# Changing a nanobody against a NIPSNAP family protein

The target, a NIPSNAP family protein from Oscillospiraceae: MYELRIYHINPGKLDLVVQRFEQHTFHIFERLGIQVVDFWVDCSGDDTLYYIVKWADKAEMDEKWGLFVDDAEWKAAYADSEKDGETVHTIENHLMERLAGAPQNWA

The starting nanobody binder, numbered sequentially along its chain: DVQLVESGGGLVQAGGSLGLSCAASGTVSSNFKVGWYRQAPGKQREMVATSNPGLPPYYADSAKGRFTISRDNAKNTVYLQMNSLKPEDTAVYYCNYIRRRSRSGEDDYWGQGTQVTVSS

Co-folded model of the target and the binder:
Amino acid sequence: MYELRIYHINPGKLDLVVQRFEQHTFHIFERLGIQVVDFWVDCSGDDTLYYIVKWADKAEMDEKWGLFVDDAEWKAAYADSEKDGETVHTIENHLMERLAGAPQNWA
Amino acid sequence: DVQLVESGGGLVQAGGSLGLSCAASGTVSSNFKVGWYRQAPGKQREMVATSNPGLPPYYADSAKGRFTISRDNAKNTVYLQMNSLKPEDTAVYYCNYIRRRSRSGEDDYWGQGTQVTVSS
């Protein structure tokens, strides 16, 4: 099972969110065993961050997001990035399965 | 269609506490950003607290350390616990549910509001 997450970021805040991911979120995901496929930024000039997570099932997804939200390092990093205003407007997510028989074309 | 109904408002003495709730009817999901906003007479509506899925709650400076937003997705209900209330917290409090459906589309729902009055 895969989850596409789309961060719709407030104007002028993309660099703050990217820095938070680079300095904290990548490492926290690794420590918590959250398997990310990859991360992307929008090429069209929209302040938008995309990433895809691989989950075994919905139970793992719910458990791991719960651990992430409650993580002390994450909370501190978030408080720092948000000190001059909210950085992320909304987050969009889509739960997905791979097409049956689709080859692994990633990389 | 989504309907939001706030409750728990009322008159309270300065230093007191009040718990607000917002019941959502209709189909809402855990992927909505939820929030509490307030509007005092003659002022613009202002954010008090928001909760994006997968992020910690975000609070206005005036609410930090005193107010707590929480949500119960099983009950489709959002809460605002307000402690150490001050006269300047007097306002109509609104709950908000918002999500992005596409790059250009948003679902944006507001309740009718609940009055909070803090007397000195």
């Amino acid at each position: 099972m895969y989850e596409l997450r789309i961060y719709h970021i407030n104007p002028g805040k993309l660099d703050l969110v990217v820095q938070r991911f680079e300095q904290h979120t990548f490492h926290i995901f690794e420590r918590l065993g959250i398997q990310v496929v990859d991360f992307w930024v929008d090429c069209s000039g929209d302040d938008t961050l995309y990433y895809i997570v691989k989950w075994a099932d919905k139970a793992e997804m719910d458990e791991k997001w719960g651990l992430f939200v409650d993580d002390a390092e994450w909370k501190a990093a978030y408080a720092d990035s948000e000190k001059d205003g909210e950085t992320v407007h909304t987050i969009e997510n889509h739960l997905m399965e791979r097409l049956a028989g689709a080859p692994q074309n990633w990389a | 269609d989504v309907q939001l109904v706030e409750s728990g408002g009322g008159l309270v003495q300065a230093g007191g506490s009040l718990g607000l709730s917002c019941a959502a009817s209709g189909t809402v999901s855990s992927n909505f950003k939820v929030g509490w906003y307030r509007q005092a007479p003659g002022k613009q509506r202002e954010m008090v607290a928001t909760s994006n899925p997968g992020l910690p709650p975000y609070y206005a400076d005036s609410a930090k350390g005193r107010f707590t937003i929480s949500r119960d997705n099983a009950k489709n209900t959002v809460y605002l616990q307000m402690n150490s209330l001050k006269p300047e917290d007097t306002a109509v409090y609104y709950c908000n549910y918002i999500r992005r459906r596409s790059r250009s589309g948003e679902d944006d729902y507001w309740g009718q509001g609940t009055q909070v009055t803090v007397s000195s």

All structures and outcomes here come from computation, and none has been measured by experiment.

## Leucine 55 to phenylalanine

In the starting design, the first template, CDR2 residue Leu55 rests against the target's Trp74, Tyr78, Val88 and Ile91. How does changing it to phenylalanine alter recognition of the target?

Predicted recognition improves, and this candidate becomes the template. Phe55 keeps those partners and also reaches target Tyr7, suggesting that the ring fills this aromatic, hydrophobic pocket more fully. Binder Asn31 gains a hydrogen bond to target Asn93, while the backbone of binder Pro53 loses one to target Arg5.

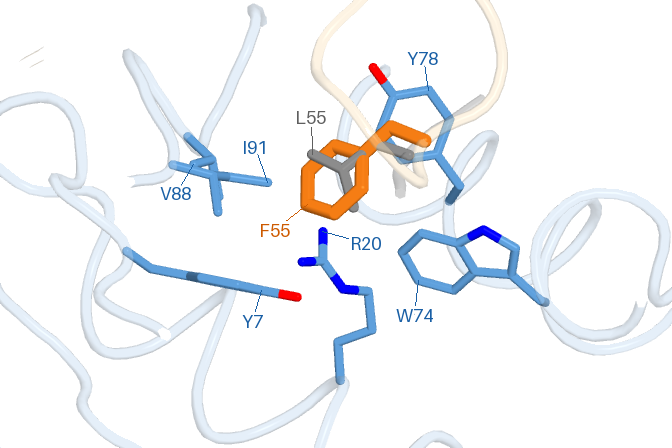
Leucine 55 to phenylalanine, with the old side chain gray, the new one orange, and target residues including Tyr7, Trp74 and Tyr78 blue. Dashes in these pictures mark polar contacts in a single prediction; only those that persist from model to model count as bonds in the text.

## Tyrosine 58 to asparagine, arginine 100 to isoleucine

Binder Tyr58 lies against the target's Glu82, Gly85 and Glu86, and binder Arg100 against target His8. Do asparagine at 58 and isoleucine at 100 push affinity up or down?

Far down, by prediction, so the template stays. The candidate cannot be placed reliably on the target, which leaves no contacts to interpret and no way to divide the blame.

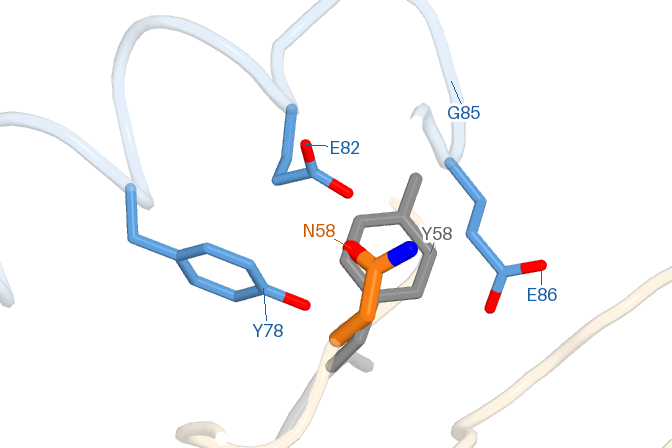
Tyrosine 58 to asparagine, beside target Tyr78, Glu82, Gly85 and Glu86.

## Proline 53 to isoleucine, glycine 54 to asparagine

In CDR2, Pro53 only grazes target Arg5 and Ile91, as Gly54 does target Phe68, Val69 and Trp74. Is a candidate with isoleucine at 53 and asparagine at 54 a downgrade?

No, it is a predicted upgrade, and both changes enter the template. Ile53 settles against target Ile91, while Asn54 hydrogen-bonds to target Arg5 and leans on target Trp65. Together they appear to use neglected surface, outweighing a lost hydrogen bond between binder Arg103 and target Ser44.

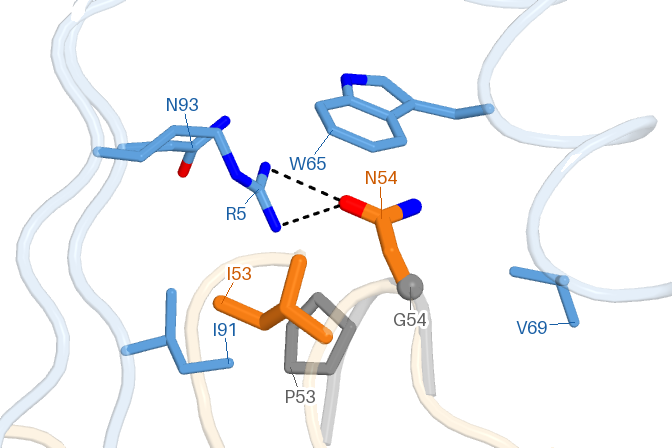
Proline 53 to isoleucine and glycine 54 to asparagine, near target Arg5, Trp65 and Ile91.

## Arginine 103 to serine

Arg103, in CDR3, now has no lasting contact with the target. With serine there, how does the binder compare with the template?

It is predicted to bind comparably, and the change is not kept. Serine finds no steady partner either, which probably explains the indifference.

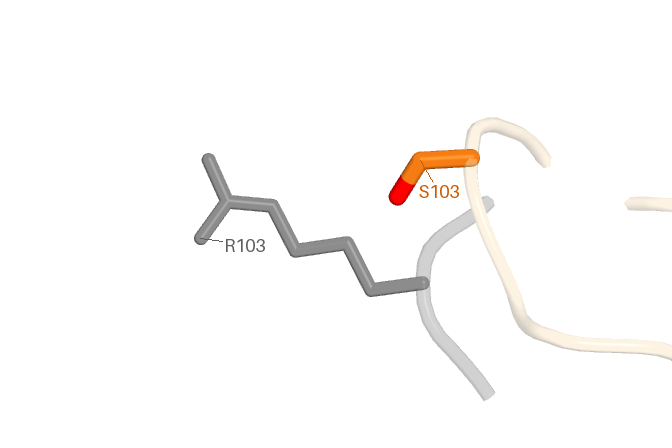
Arginine 103 to serine, with no target residue near enough to show.

## Tyrosine 58 to asparagine

Binder Tyr58 covers the target's Glu82, Gly85 and Glu86 and hydrogen-bonds to the Glu82 backbone. Does asparagine here, on its own, make a better or a worse binder?

A worse one in the prediction, so tyrosine stays. Asn58 only brushes the target, and binder Thr50 loses its hydrogen bond to target Glu86. Asparagine seems too small to span the surface that the ring covers.

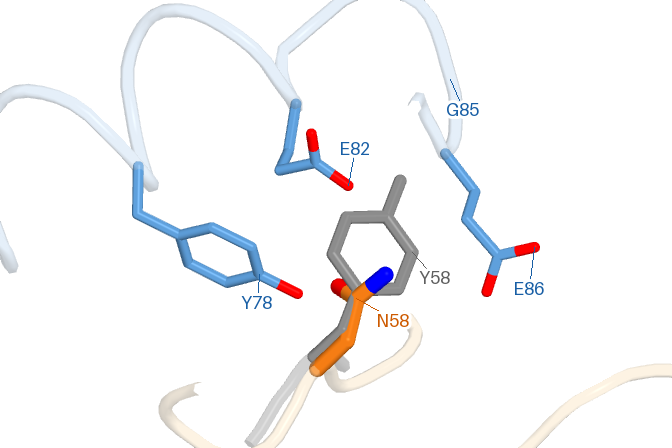
Tyrosine 58 to asparagine, facing target Tyr78, Glu82, Gly85 and Glu86.

## Asparagine 52 to glutamine, asparagine 54 to glycine

Binder Asn52 hydrogen-bonds to the target backbone at Val88 and His89 and touches Ile91, while binder Asn54 engages target Arg5 and Trp65. How do glutamine at 52 and glycine at 54 alter recognition?

Modelled recognition worsens, and the template stands. Gln52 bonds to the target's Ile91 backbone instead, and the Gly54 backbone to target Trp74, but binder Ile53 slips off Ile91. Losing the Asn54 side chain is a plausible cost, though neither change is isolated.

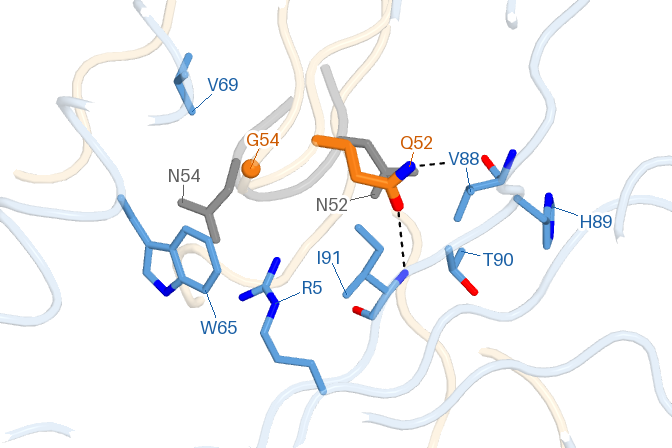
Asparagine 52 to glutamine and asparagine 54 to glycine, near target Arg5, Trp65, His89 and Ile91.

## Arginine 99 to glycine

Arg99, in CDR3, makes only glancing contact with target Thr90. Should the glycine candidate be considered a downgrade?

Yes, a predicted downgrade, and it is dropped. Gly99 still grazes Thr90, but binder Arg100 leaves target His8, and binder Glu106 loses its hydrogen bond to target His89. Arginine may therefore act indirectly, holding the loop in shape for its neighbours.

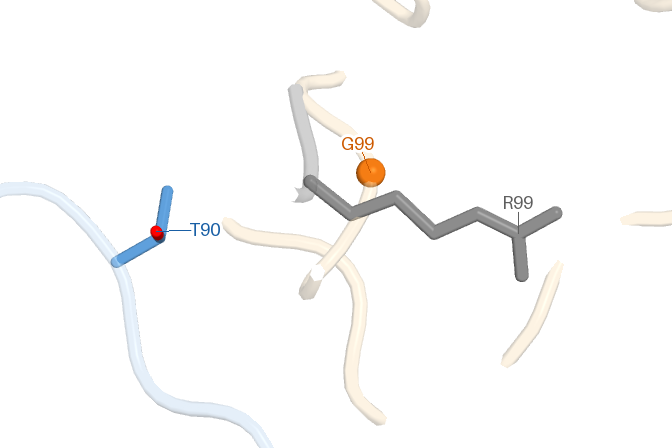
Arginine 99 to glycine, beside target Thr90.

## Lysine 33 to isoleucine

Lys33, in CDR1, forms a salt bridge with target Glu86 and a hydrogen bond to the target's His89 backbone. Following a change to isoleucine, how does the binder compare with the template?

It is predicted to bind far worse, so lysine stays. No dependable arrangement of the complex emerges. A likely reason is that isoleucine's short hydrocarbon side chain can supply neither polar interaction.

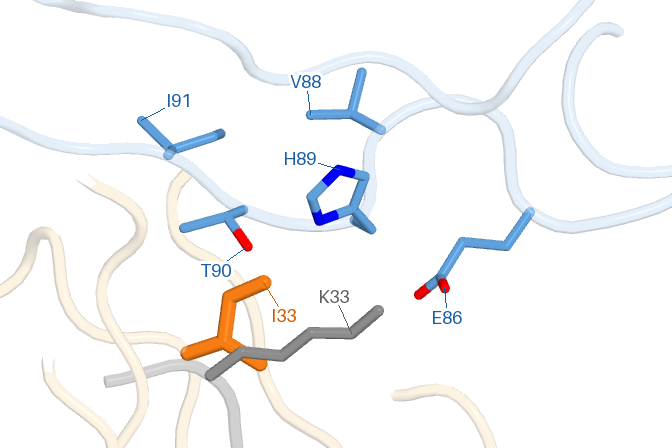
Lysine 33 to isoleucine, near target Glu86, His89 and Thr90.

## Valine 34 to proline, asparagine 52 to glutamine, glycine 105 to tyrosine

Val34 in CDR1 and Gly105 in CDR3 lack steady target contacts, while binder Asn52 bonds to the target backbone at Val88 and His89. Do proline at 34, glutamine at 52 and tyrosine at 105 make a better or a worse binder?

A better one, as computed, and all three join the template. Pro34 and Tyr105 gain no steady contact, while Gln52 keeps the His89 bond and rests on target Thr90 and Ile91. Binder Ser30 and Asn31 gain hydrogen bonds to target Asn93, and Asn31 meets target Glu92, although binder Ile98 and Arg100 release Thr90 and Glu92 respectively. CDR1 may sit better along this target strand, but no single change can be credited.

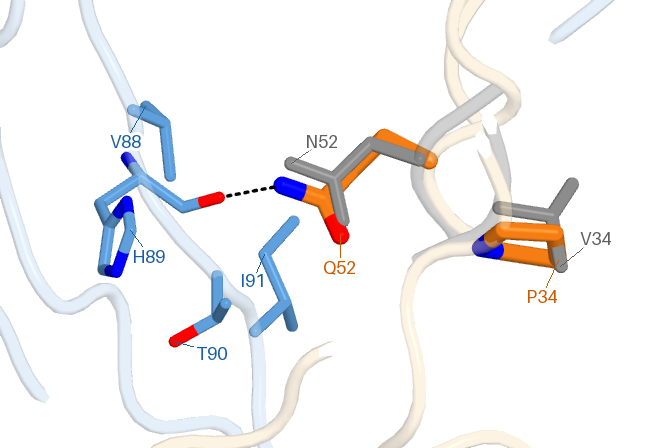
Valine 34 to proline and asparagine 52 to glutamine, with target Val88, His89, Thr90 and Ile91.

## Isoleucine 98 to arginine

Ile98, in CDR3, now leans on target His89. How does arginine there alter recognition?

Predicted recognition is essentially unchanged, and isoleucine stays. Arg98 only skims target His89 and Thr90, suggesting that close packing at this position contributes little.

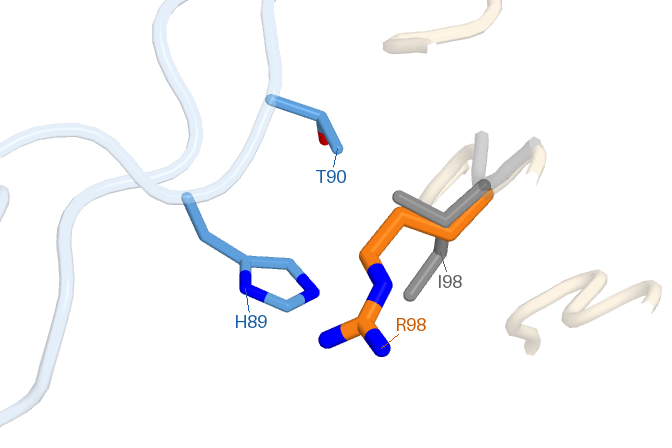
Isoleucine 98 to arginine, beside target His89 and Thr90.

## Glutamine 52 to asparagine, proline 56 to arginine, glutamate 106 to histidine

Binder Gln52 and Glu106 both hydrogen-bond to target His89, and binder Pro56 sits against target Trp74 and Tyr78. Do asparagine at 52, arginine at 56 and histidine at 106 push affinity up or down?

Sharply down, according to the prediction, and none is kept. Asn52 bonds well to the target backbone, but His106 loses His89, and Arg56 gives up Trp74 and brings its positive charge near target Lys75. Repulsion and lost contacts could both contribute, in unknown shares.

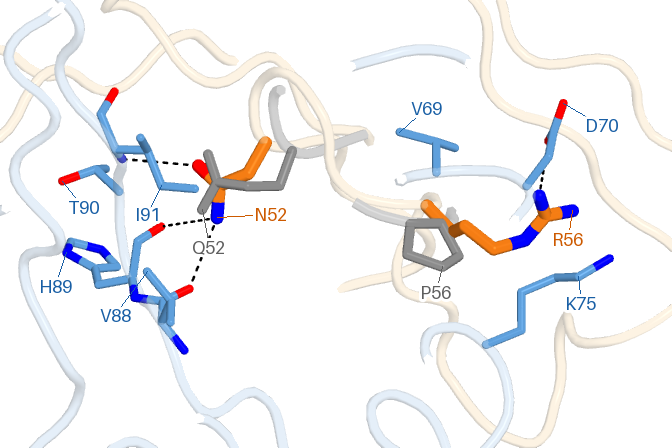
Glutamine 52 to asparagine and proline 56 to arginine, near target Lys75, His89 and Ile91.

## Arginine 99 to valine

Binder Arg99 still only brushes target Thr90. Is valine there a downgrade from the template?

Yes, a computed downgrade, so arginine remains. Val99 has no steady target contact. Binder Ile98 and Arg100 gain some packing, but binder Ser30 and Tyr58 lose hydrogen bonds, and binder Arg103 no longer rests on target Asp46. As with glycine, the effect seems indirect, perhaps through loop shape.

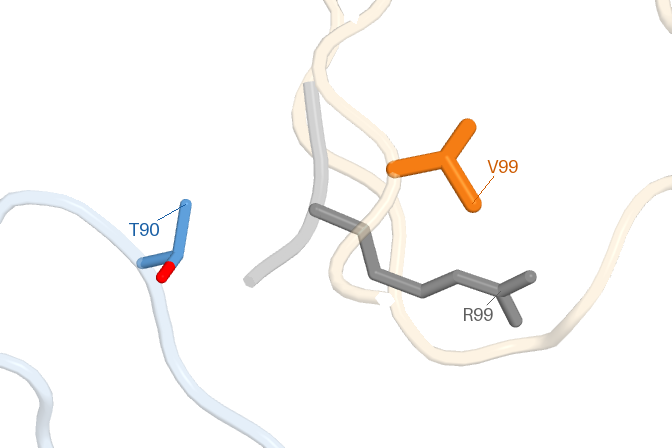
Arginine 99 to valine, beside target Thr90.

## Arginine 103 to serine in the current template

Binder Arg103 now lies against target Asp46 and forms a salt bridge with it. With serine there, how does the binder compare?

It is expected to bind comparably, and the template is unchanged. Ser103 hardly reaches Asp46, so the salt bridge appears dispensable, as can happen when water competes for both charges.

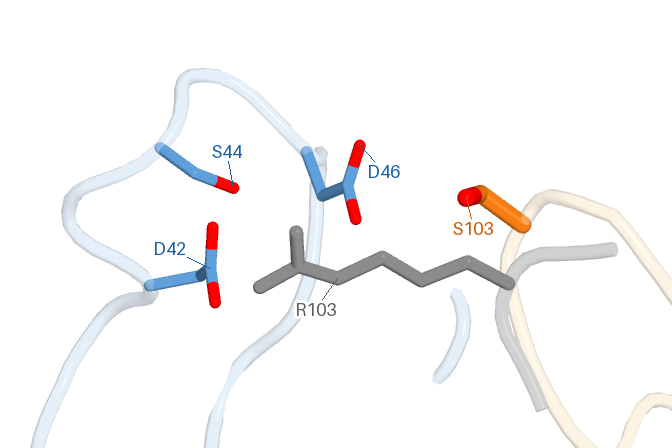
Arginine 103 to serine, near target Asp42, Ser44 and Asp46.

## Asparagine 31 to serine, arginine 103 to serine

Binder Asn31 touches target Glu92 and bonds to the target's Asn93 backbone, while binder Arg103 pairs with target Asp46. Does serine at both positions make a better or a worse binder?

Neither: predicted binding stays comparable, and the template holds. Ser31 reproduces asparagine's contacts, Ser103 hydrogen-bonds to Asp46, and binder Gln52 adds a bond to the target's Val88 backbone. Small polar side chains seem sufficient here.

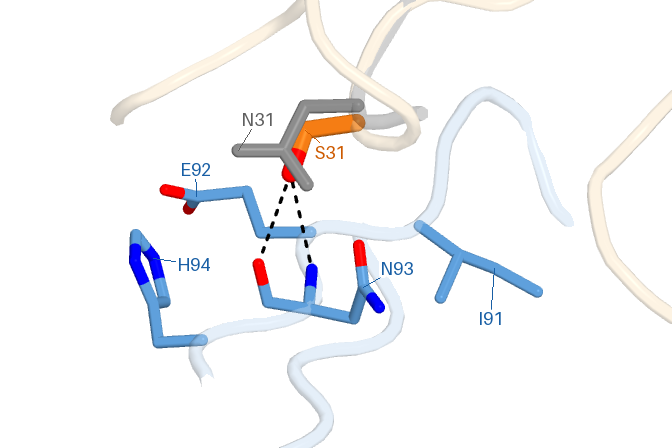
Asparagine 31 to serine, with target Ile91, Glu92, Asn93 and His94.

## Asparagine 31 to serine, arginine 99 to valine, arginine 103 to serine

In the template, Asn31 engages target Glu92 and Asn93, Arg99 grazes target Thr90, and Arg103 pairs with target Asp46. How do serines at 31 and 103, with valine at 99, alter recognition?

Predicted recognition worsens greatly, and the candidate is discarded. Ser31 loses its hold on the strand, Val99 has no steady partner, and Ser103 merely skims target His8. Since the two serines are tolerated together, valine is the likely trigger, and they may leave less support to absorb its effect.

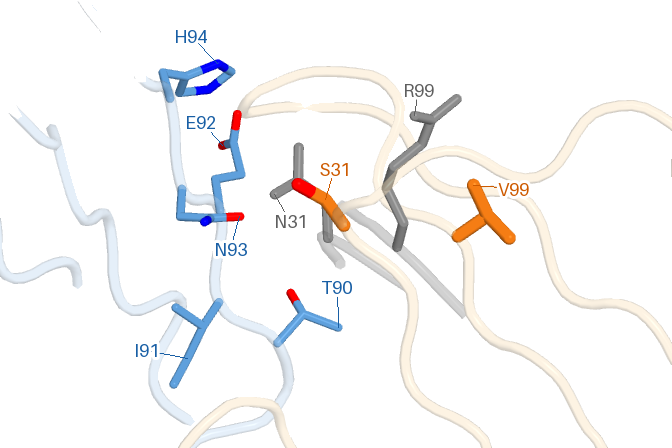
Asparagine 31 to serine and arginine 99 to valine, along target Thr90 to His94.

## Phenylalanine 55 to leucine

Binder Phe55 nestles among the target's Tyr7, Trp74, Tyr78, Val88 and Ile91. Does returning to leucine push affinity up or down?

Predicted affinity falls a long way, so phenylalanine stays. Leu55 misses Tyr7 and Val88, binder Thr50 loses its packing against target Glu86, and binder Tyr58 loses its bond to target Glu82. Filling the pocket probably also steadies the rest of CDR2.

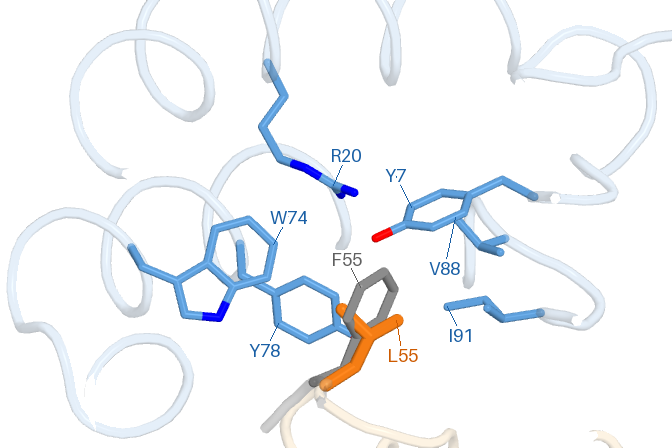
Phenylalanine 55 to leucine, among target Tyr7, Trp74, Tyr78, Val88 and Ile91.

## Asparagine 31 to serine, arginine 99 to valine

Binder Asn31 holds target Glu92 and Asn93, while binder Arg99 just reaches target Thr90. Is serine at 31 with valine at 99 a downgrade?

Yes, by prediction, and neither is kept. Ser31 only brushes the strand, Val99 lacks a steady contact, and binder Tyr58 loses its bond to target Glu82. The outcome resembles that of valine alone, pointing again to position 99.

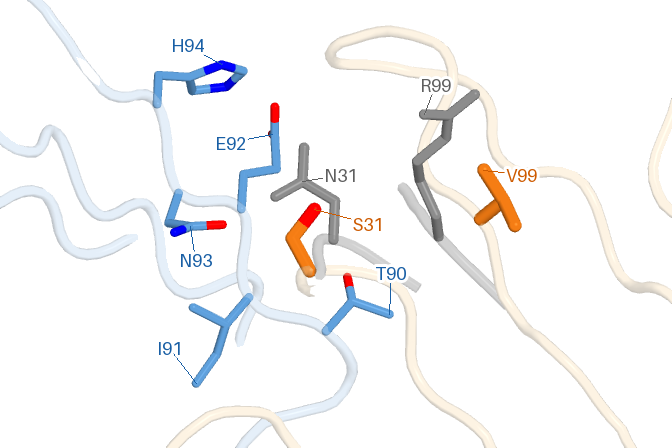
Asparagine 31 to serine and arginine 99 to valine, near target Thr90, Glu92 and Asn93.

## Asparagine 31 to serine, serine 104 to aspartate

Binder Asn31 contacts target Glu92 and Asn93, whereas Ser104 in CDR3 has no steady partner. With serine at 31 and aspartate at 104, how does the binder compare with the template?

Modelled binding is comparable, and the template stays. Ser31 preserves both contacts, and Asp104 does not engage the target, so its charge probably matters little.

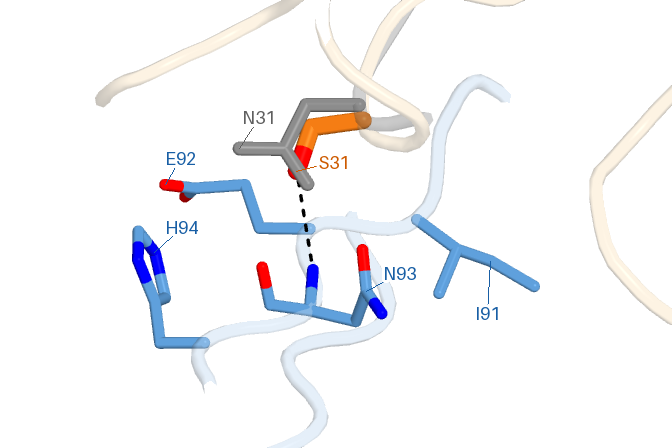
Asparagine 31 to serine, beside target Glu92 and Asn93.

## Asparagine 31 to serine, isoleucine 98 to arginine, arginine 99 to valine

In the template, Asn31 meets target Glu92 and Asn93, Ile98 rests on target His89, and Arg99 skims target Thr90. Do serine, arginine and valine in those places make a better or a worse binder?

A worse one, as predicted, and it is set aside. Arg98 lies against His89 and Thr90, but Val99 has no steady contact, Ser31 loosens, and binder Ser30 loses its bond to Asn93. Arginine at 98 apparently cannot stand in for the one removed at 99.

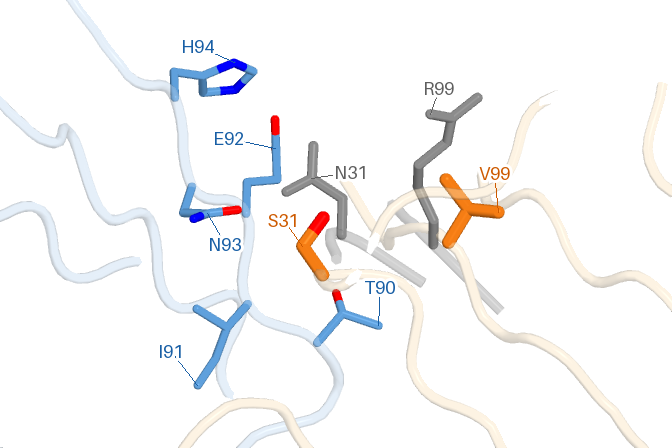
Asparagine 31 to serine and arginine 99 to valine, facing target Thr90 to His94.

## The resulting design and what the target wants

The best design carries leucine 55 to phenylalanine, proline 53 to isoleucine, glycine 54 to asparagine, valine 34 to proline, asparagine 52 to glutamine and glycine 105 to tyrosine. It is predicted to bind far better than the start, with a confidently modelled interface.

Its sequence: DVQLVESGGGLVQAGGSLGLSCAASGTVSSNFKPGWYRQAPGKQREMVATSQINFPPYYADSAKGRFTISRDNAKNTVYLQMNSLKPEDTAVYYCNYIRRRSRSYEDDYWGQGTQVTVSS

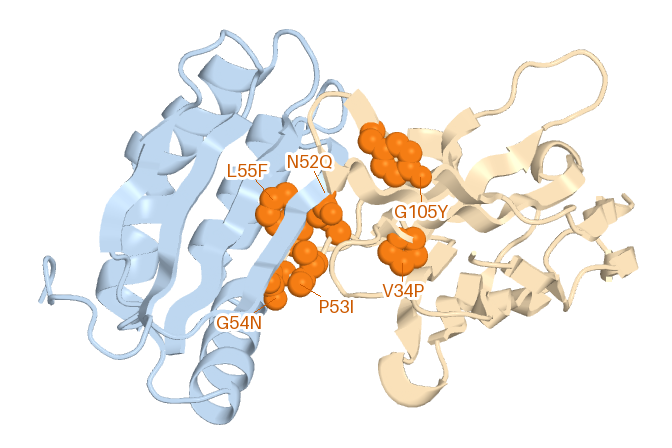
The whole final complex, with the target pale blue, the binder pale orange, and side chains that differ from the start as orange spheres.

The predictions favor an aromatic ring at binder position 55, filling the pocket of target Tyr7, Trp74, Tyr78, Val88 and Ile91. Beside it they favor tyrosine at 58, covering target Glu82, Gly85 and Glu86, and lysine at 33, pairing with Glu86. Binder Ile53 and Asn54 help as a pair, extending the interface to target Arg5 and Trp65. Binder Pro34, Gln52 and Tyr105 are supported only as a group.

In the favored design, polar side chains at binder positions 30, 31, 52 and 106 sit along the target strand from His89 to Asn93, where these residues make hydrogen bonds. Binder Arg99 is worth keeping despite its slight contact, whereas positions 31, 98, 103 and 104 tolerate the changes tried while Arg99 remains.

The predictions argue against shrinking binder residues 55 or 58, replacing lysine 33 with a hydrophobic residue, or putting glycine or valine at 99. More tentatively, because the changes come only in combination, they disfavor a positive charge at 56 near target Lys75 and the loss of glutamate at 106.